The target was a DUF306 domain-containing protein from Flavobacteriales, or possibly one domain of it.

Target sequence: MKKLITLWLCIACISVWGQSDESDQLDYGFNGIWNSGNVSLDSLHTCLEVKNGTLASFKMILMLNNGAKVLQFNEAGKCFSDKALEALKTCSEGTQVMFSEVMQVQDNGGRSKVKGKSYIVVQ

Starting nanobody, numbered sequentially along the chain: QVQLVESGGGLVQAGGSLRLSCTASGYTGSFSIMAWYRQAPGKERELVAAITSDRFTVYADSVKGRFTISRDNTKNTVSLQMDSLKPEDTAVYYCNAIRFDPDTGEAYHFWGQGTQVTVSS

Predicted starting complex, target first:
Amino acid sequence: MKKLITLWLCIACISVWGQSDESDQLDYGFNGIWNSGNVSLDSLHTCLEVKNGTLASFKMILMLNNGAKVLQFNEAGKCFSDKALEALKTCSEGTQVMFSEVMQVQDNGGRSKVKGKSYIVVQ
Amino acid sequence: QVQLVESGGGLVQAGGSLRLSCTASGYTGSFSIMAWYRQAPGKERELVAAITSDRFTVYADSVKGRFTISRDNTKNTVSLQMDSLKPEDTAVYYCNAIRFDPDTGEAYHFWGQGTQVTVSS
């Protein structure tokens, strides 16, 4: 009796907020760092780290020289192009790296947006 | 040919609010990034906030939770809502718009003339 009522309430809660918040979303990391914040590029990874899904594409924006020089890269899949990797190798401390238009592949073959992240390069 | 015109600056008491607006003319395409920078006398120009065409936003730490950037892509307009203003926010505020070379990925920057914001104690 009590277990069936609890299950009913859990279904209703899921319906109000949709499917579970955290487990439905792809998450990704940049150079081993999963949350927006400081990142070291000493050992540059060639791809974003990805879990809970498949990354279809992403945009990377480098804001160099306190925003005076800005580069943009549109990437397919989860891995950086050679141009993007070359640009990342030249980043100095304080460079802001932004990920936007991050798209995941859905189970039905469509695409949906994942939240963007931003990082600041540190030594 | 591209011109950015800022409006909404002025004098306000600490704790007050202002809304800056900037409209780009002379370009019919979409800018990849629109931004607000500020420069106080004797200081370097600093990024205040930036917004991408898909509306991902970035803020300087000193303004997070107080300032809100937004854009209207159909009008090429970017706005900055500035709440809980402090005397330290006193500066000339510059609108910036960026489009990218599709081959090289390098930016073409366009700047407004600036609008003065003065916050009195």
């Amino acid at each position: 009796m009590k277990k069936l009522i609890t299950l009913w309430l859990c279904i209703a809660c899921i319906s109000v907020w949709g499917q579970s918040d955290e487990s439905d979303q792809l998450d990704y990391g940049f150079n081993g760092i999963w949350n927006s914040g400081n990142v070291s590029l000493d050992s540059l990874h060639t791809c974003l780290e990805v879990k809970n899904g498949t990354l279809a594409s992403f945009k990377m924006i480098l804001m160099l020289n306190n925003g005076a020089k800005v580069l943009q890269f549109n990437e397919a899949g989860k891995c950086f192009s050679d141009k993007a990797l070359e640009a990342l190798k030249t980043c100095s401390e304080g460079t802001q790296v932004m990920f936007s238009e991050v798209m995941q592949v859905q189970d039905n073959g469509g695409r949906s947006k994942v939240k963007g992240k931003s990082y600041i390069v540190v030594q | 040919q591209v011109q950015l015109v800022e409006s909404g600056g002025g004098l306000v008491q600490a704790g007050g609010s202002l809304r800056l607006s900037c409209t780009a003319s002379g370009y019919t395409g979409s800018f990849s990034i629109m931004a607000w920078y500020r420069q106080a006398p004797g200081k370097e120009r600093e990024l205040v906030a930036a917004i991408t065409s898909d509306r991902f936003t970035v803020y300087a730490d000193s303004v997070k939770g107080r300032f809100t950037i937004s854009r209207d892509n159909t009008k090429n307009t970017v706005s900055l809502q500035m709440d809980s203003l402090k005397p330290e926010d006193t500066a000339v505020y510059y609108c910036n718009a960026i489009r990218f070379d599709p081959d090289t990925g390098e930016a073409y920057h366009f700047w407004g003339q600036g609008t003065q914001v003065t916050v009195s104690s």

All structures here were computed, and every call on whether an edit strengthened, weakened or preserved binding was a prediction, not a measurement.

The first design made the edit D54R in the binder's CDR2. D54 formed a salt bridge and a backbone hydrogen bond with the target's K113, while lying against the like-charged E101. With D54R, the binder was predicted to end up binding far worse. No reliable pose emerged, so there were no new contacts to read. Arginine might have seemed a natural partner for E101, but it gave up the salt bridge and put a long, positive side chain near K113, either of which could have been costly. The starting nanobody remained the parent sequence.

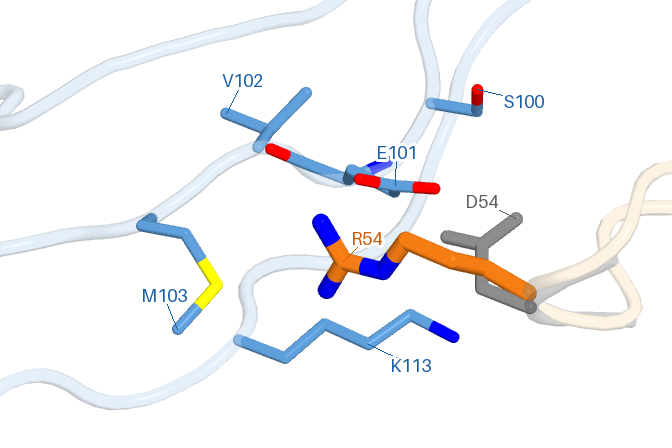
D54R laid onto the parent's pose near target S100, E101 and K113, with the old side chain gray, the new one orange and target residues blue. In every panel, a dashed line is a polar contact in that particular model; the discussion ignores those that don't recur across predictions.

Next came V58L, also in CDR2, where the valine rested on the target's M98. The predicted effect was a probable wash. Leucine kept M98 and reached the target's Q96 as well, so this spot seemed to accept a slightly larger aliphatic side chain without rewarding it. The edit was not kept.

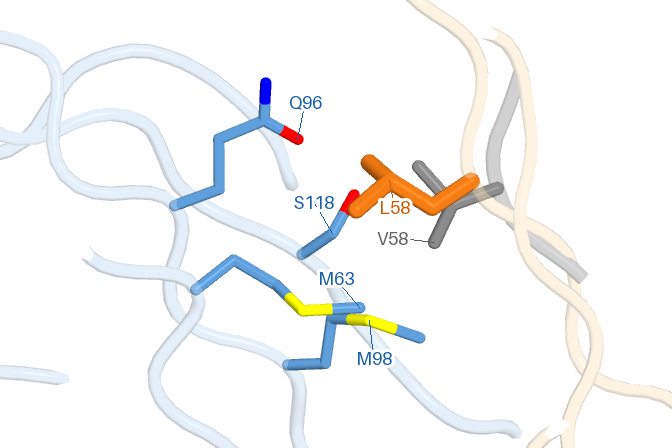
V58L with target M63, Q96, M98 and S118.

D54K replaced the aspartate that sat between the target's E101 and K113 with lysine. This edit greatly weakened predicted binding and was discarded. The complex again could not be placed with confidence. Two different bases had now behaved alike, which suggested that the trouble lay in their shared charge or length, and that the nearby E101 offered too little in return.

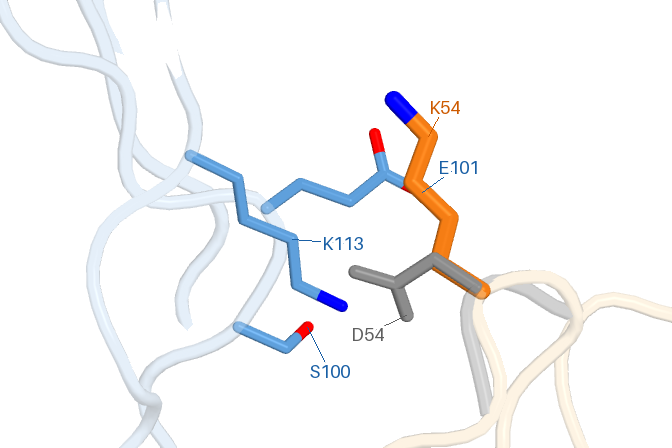
D54K superimposed on the parent's pose, beside target S100, E101 and K113.

S53Y/H109F introduced two aromatic rings. In CDR2, S53 only grazed the target's E101, and in CDR3, H109 leaned on the target's V70. As for this pair, the binder was expected to bind about as well as before. Y53 found no lasting partner, whereas F109 spread across the target's A68, K69 and V70, and the binder's V58 picked up Q96. The broader contact brought no net gain, though opposing effects of the two edits could not be excluded. Neither was retained.

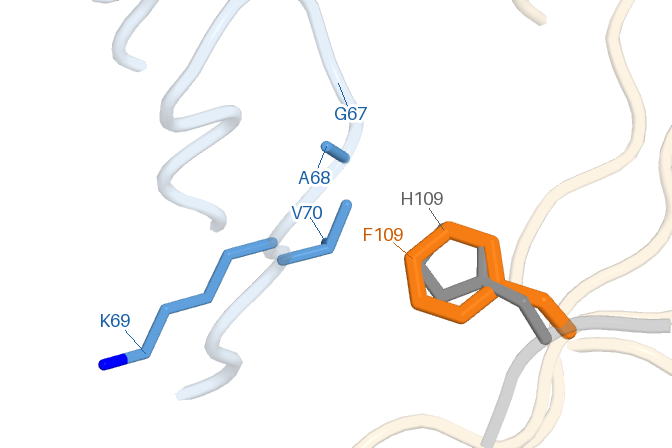
H109F alongside target G67, A68, K69 and V70.

F100Y/D103E made two conservative edits in CDR3. The binder's F100 lay across V70, L71 and Q72 on a target strand, while D103 had no stable contact. The computed verdict was a probable impairment, and the pair was dropped. The pose was too uncertain to interpret. The added hydroxyl may have fitted poorly against the strand, but the longer acid could also have disturbed the loop.

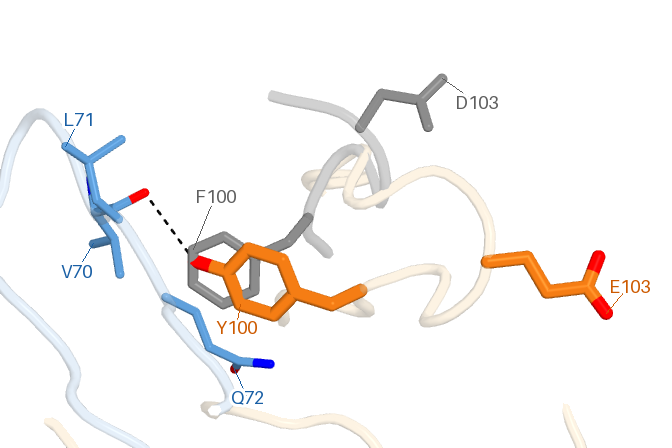
F100Y/D103E with target V70, L71 and Q72.

F56R/F100P removed two phenylalanines from the binder. F56, in CDR2, covered the target's M98, S100, G116 and K117, and F100 covered V70 through Q72. Together the edits weakened predicted binding and were not carried forward. No dependable pose was found. Arginine would have brought positive charge toward the target's lysines, and proline would have constrained the CDR3 backbone, so either could have been responsible.

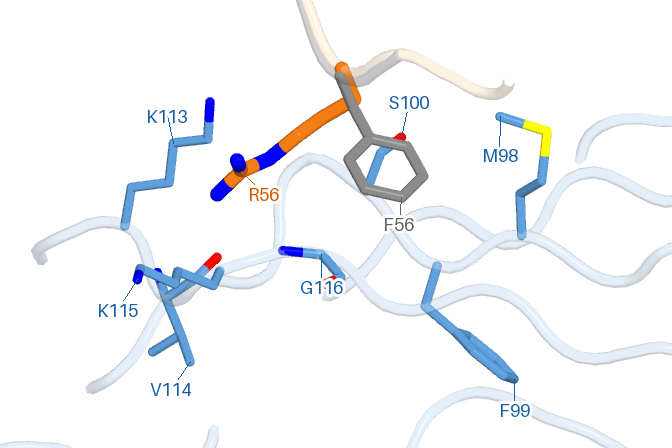
F56R placed on the parent's pose, among target M98, S100, K113, K115 and G116.

S32L/D54E paired a CDR1 edit with a longer acid in CDR2. S32 just brushed the target's Q72, and D54 held the salt bridge to K113. This binder was predicted to end up binding worse, so the parent sequence stood. Its position on the target was unresolved. Keeping the negative charge at 54 had not been enough to protect this design, perhaps because side-chain length mattered too, although the bulkier leucine at 32 could equally have been at fault.

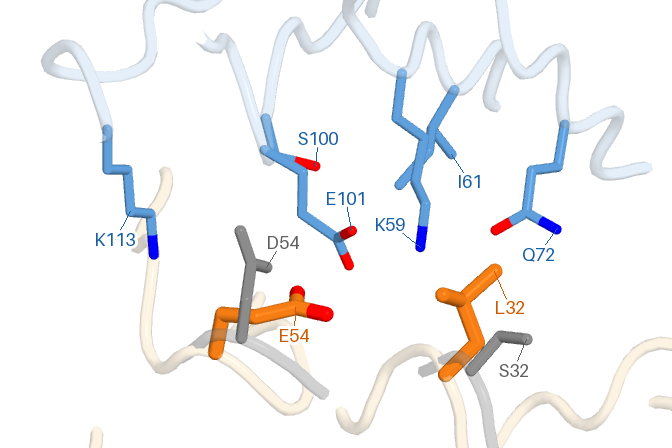
S32L/D54E with target K59, I61, Q72, S100, E101 and K113.

F100Q exchanged the ring lying over the target's V70, L71 and Q72 for a flexible amide. In the prediction it was a probable wash. Glutamine stayed against Q72, let go of V70 and L71, and hydrogen-bonded to the target's K59. Elsewhere, the binder's S32 gained a hydrogen bond to Q72, its T52 met the target's S100, and its D54 packed against K113. Polar contacts apparently made up for the lost packing, so a ring was not required here. The parent sequence kept its phenylalanine.

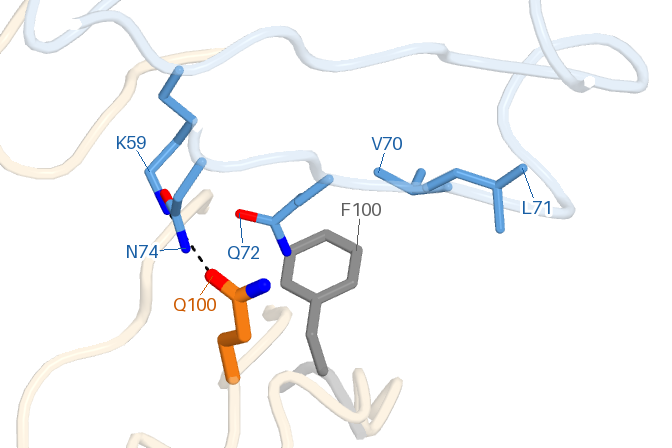
F100Q among target K59, V70, L71, Q72 and N74.

I33V trimmed a carbon from the CDR1 residue that packed against the target's I61. The edit had essentially no effect on modelled binding and was not adopted. Valine only just reached I61, while the binder's V58 gained contact with Q96. Some loosening of this hydrophobic contact seemed to be tolerated.

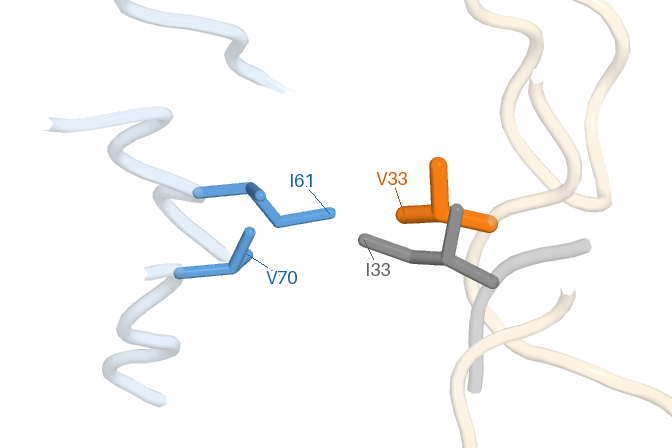
I33V next to target I61 and V70.

F100W enlarged the ring that rested on the target's V70, L71 and Q72. With tryptophan there, the binder was expected to bind worse, and the edit was set aside. There was no trustworthy pose to inspect. Since glutamine had been accepted, one plausible reading was that the site had little use for extra aromatic surface and could not easily fit the broad, rigid indole.

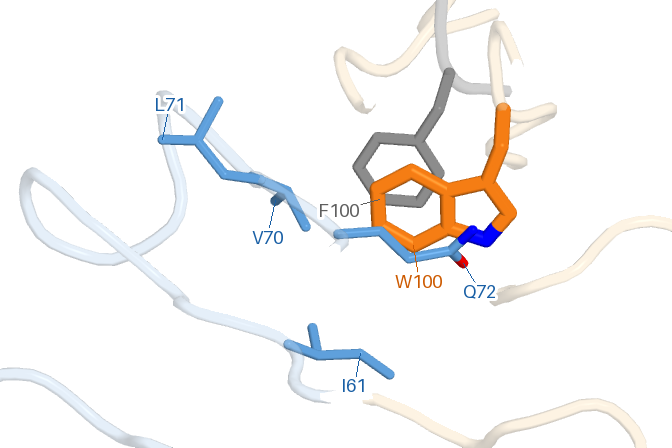
F100W with target I61, V70, L71 and Q72.

I33T/D103T put threonine in place of both the isoleucine touching the target's I61 and the CDR3 aspartate that had no steady partner. The predicted result was a probable impairment, leaving the parent sequence unchanged. No pose could be assigned with confidence. Threonine is about the size of the tolerated valine, so a hydroxyl facing hydrophobic I61 was a reasonable suspect, but the edit at 103 was never tested alone.

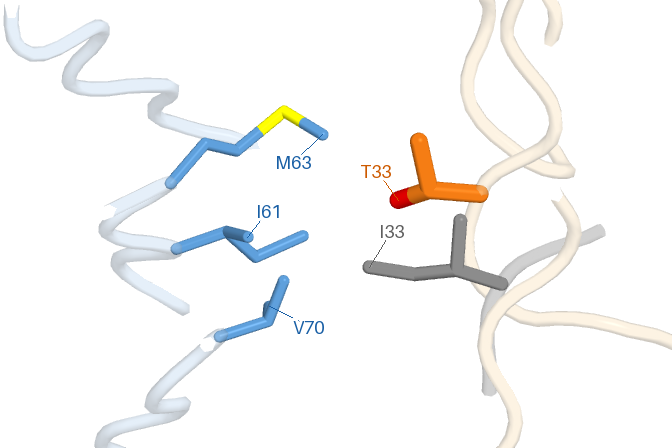
I33T near target I61, M63 and V70.

F100N substituted a short amide for the phenylalanine on the target's V70, L71 and Q72. It weakened computed binding and was not kept. The binding geometry was uncertain, leaving only the comparison with glutamine as a guide. Being one methylene shorter, asparagine may have given up the ring's packing without reaching the target's K59 to compensate.

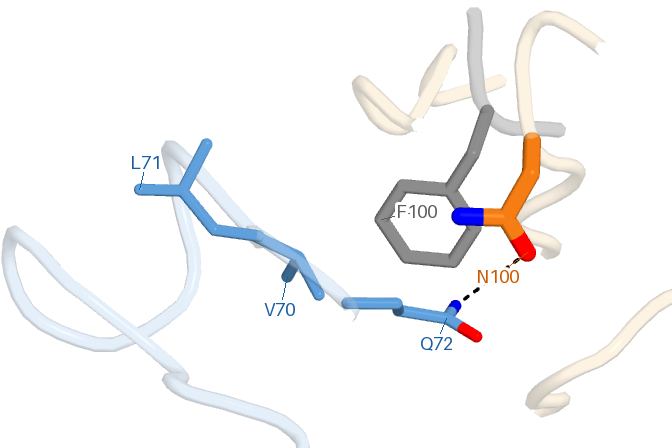
F100N beside target V70, L71 and Q72.

A107G removed a methyl group from CDR3. A107 both packed against the target's V70 and made a backbone-to-backbone hydrogen bond with it. As for this edit, the binder was predicted to bind far better. Glycine preserved the hydrogen bond and lost the packing, so the contacts alone did not explain the gain. Its greater backbone freedom, or the absence of the methyl, may have let the loop settle more comfortably along the target strand. The A107G design became the parent sequence.

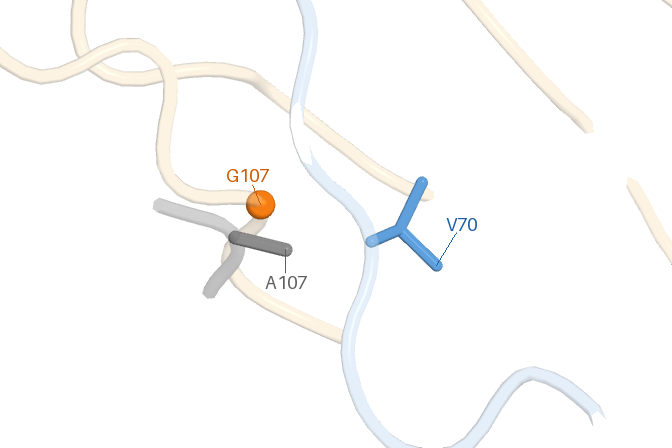
A107G opposite target V70.

On that background came S32D/F100I. The binder's S32 lightly touched the target's K59 and Q72, and F100 still spanned V70, L71 and Q72. The computed outcome was a probable improvement. D32 made no persistent contact, I100 packed only against Q72, and the binder's V58 gained the target's S118. A compact, branched side chain may have suited position 100, or the aspartate may have been drawn loosely toward K59. Their contributions could not be separated, and both passed into the parent sequence.

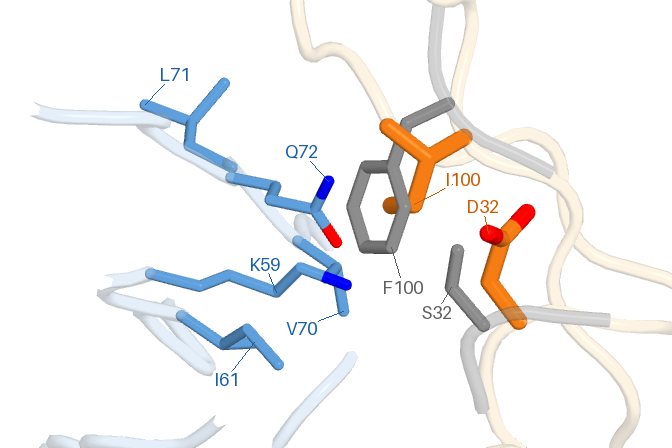
S32D/F100I with target K59, I61, V70, L71 and Q72.

D54K/I98L was then tried on the updated parent sequence. D54 still paired with the target's K113, and the binder's I98, in CDR3, packed against V70. The two edits sharply weakened predicted binding and were abandoned. K54 lay against E101 without forming a salt bridge, and both links to K113 were gone. L98 kept V70, while the binder's V58 lost its contact with Q96. Given how D54K had fared alone, lysine was the likelier cause, though leucine could not be cleared.

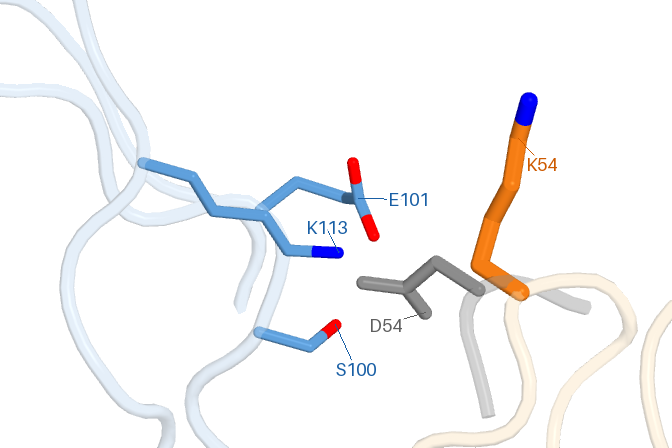
D54K with target S100, E101 and K113.

F56T put a small polar residue in place of the CDR2 ring covering the target's M98, S100, G116, K117 and S118. This binder was expected to end up binding far better. Threonine kept M98, G116 and K117 and added a hydrogen bond to the backbone of the target's F99. The binder's L47, A50 and T52 gained contacts with the target's Q96, M63 and M98, respectively. Removing the ring probably let this face of the nanobody sit closer, with the hydroxyl anchoring it. D54 lost its salt bridge to K113 in the process, so that ion pair was evidently not essential. F56T was kept.

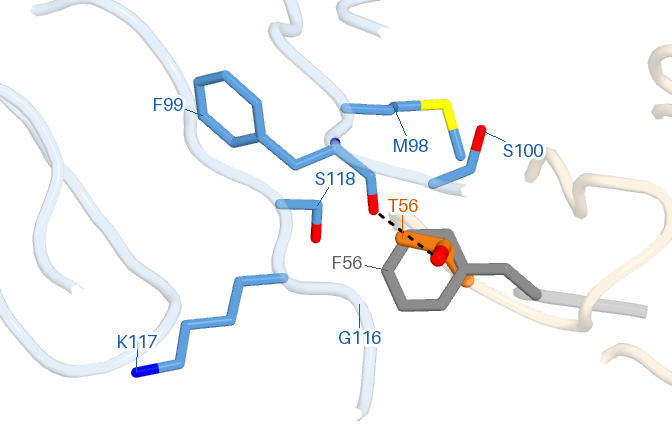
F56T among target M98, F99, S100, G116, K117 and S118.

The best design overall therefore carried S32D/F56T/F100I/A107G. It had a confidently modelled interface and was predicted to bind far better than the starting nanobody.

Final sequence: QVQLVESGGGLVQAGGSLRLSCTASGYTGSFDIMAWYRQAPGKERELVAAITSDRTTVYADSVKGRFTISRDNTKNTVSLQMDSLKPEDTAVYYCNAIRIDPDTGEGYHFWGQGTQVTVSS

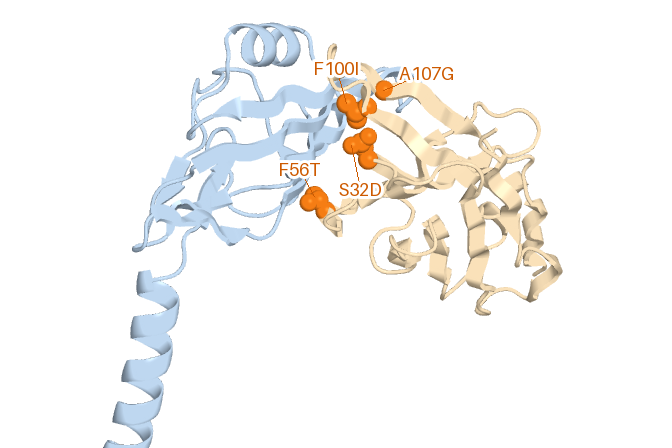
The whole final complex, with the target pale blue, the binder pale orange and the side chains that differ from the start as orange spheres.

The predictions favored a binder whose CDR3 ran closely along the target's V70–Q72 strand, with backbone hydrogen bonds from G105 to Q72 and from G107 to V70. Glycine was much preferred to alanine at binder position 107. Isoleucine served at binder position 100, in company with D32, and phenylalanine or glutamine was workable there, whereas tryptophan and asparagine were disfavored, as were the paired designs containing tyrosine or proline. Aliphatic side chains at binder positions 33, 47, 58 and 98 covered the target's I61, M63, M98 and V70, and the framework's Y37 hydrogen-bonded to the backbone of target G67.

In CDR2, the predictions favored a small hydrogen-bonding threonine at 56, facing the target's M98 and F99, and retention of aspartate at 54, which ended up hydrogen-bonded to the backbone of target E101. The clearest thing to avoid was lysine or arginine at 54, despite that neighboring acid. Added bulk brought no predicted benefit in the designs that tried it, and the two largest gains came from smaller side chains that kept or made hydrogen bonds to the target's backbone.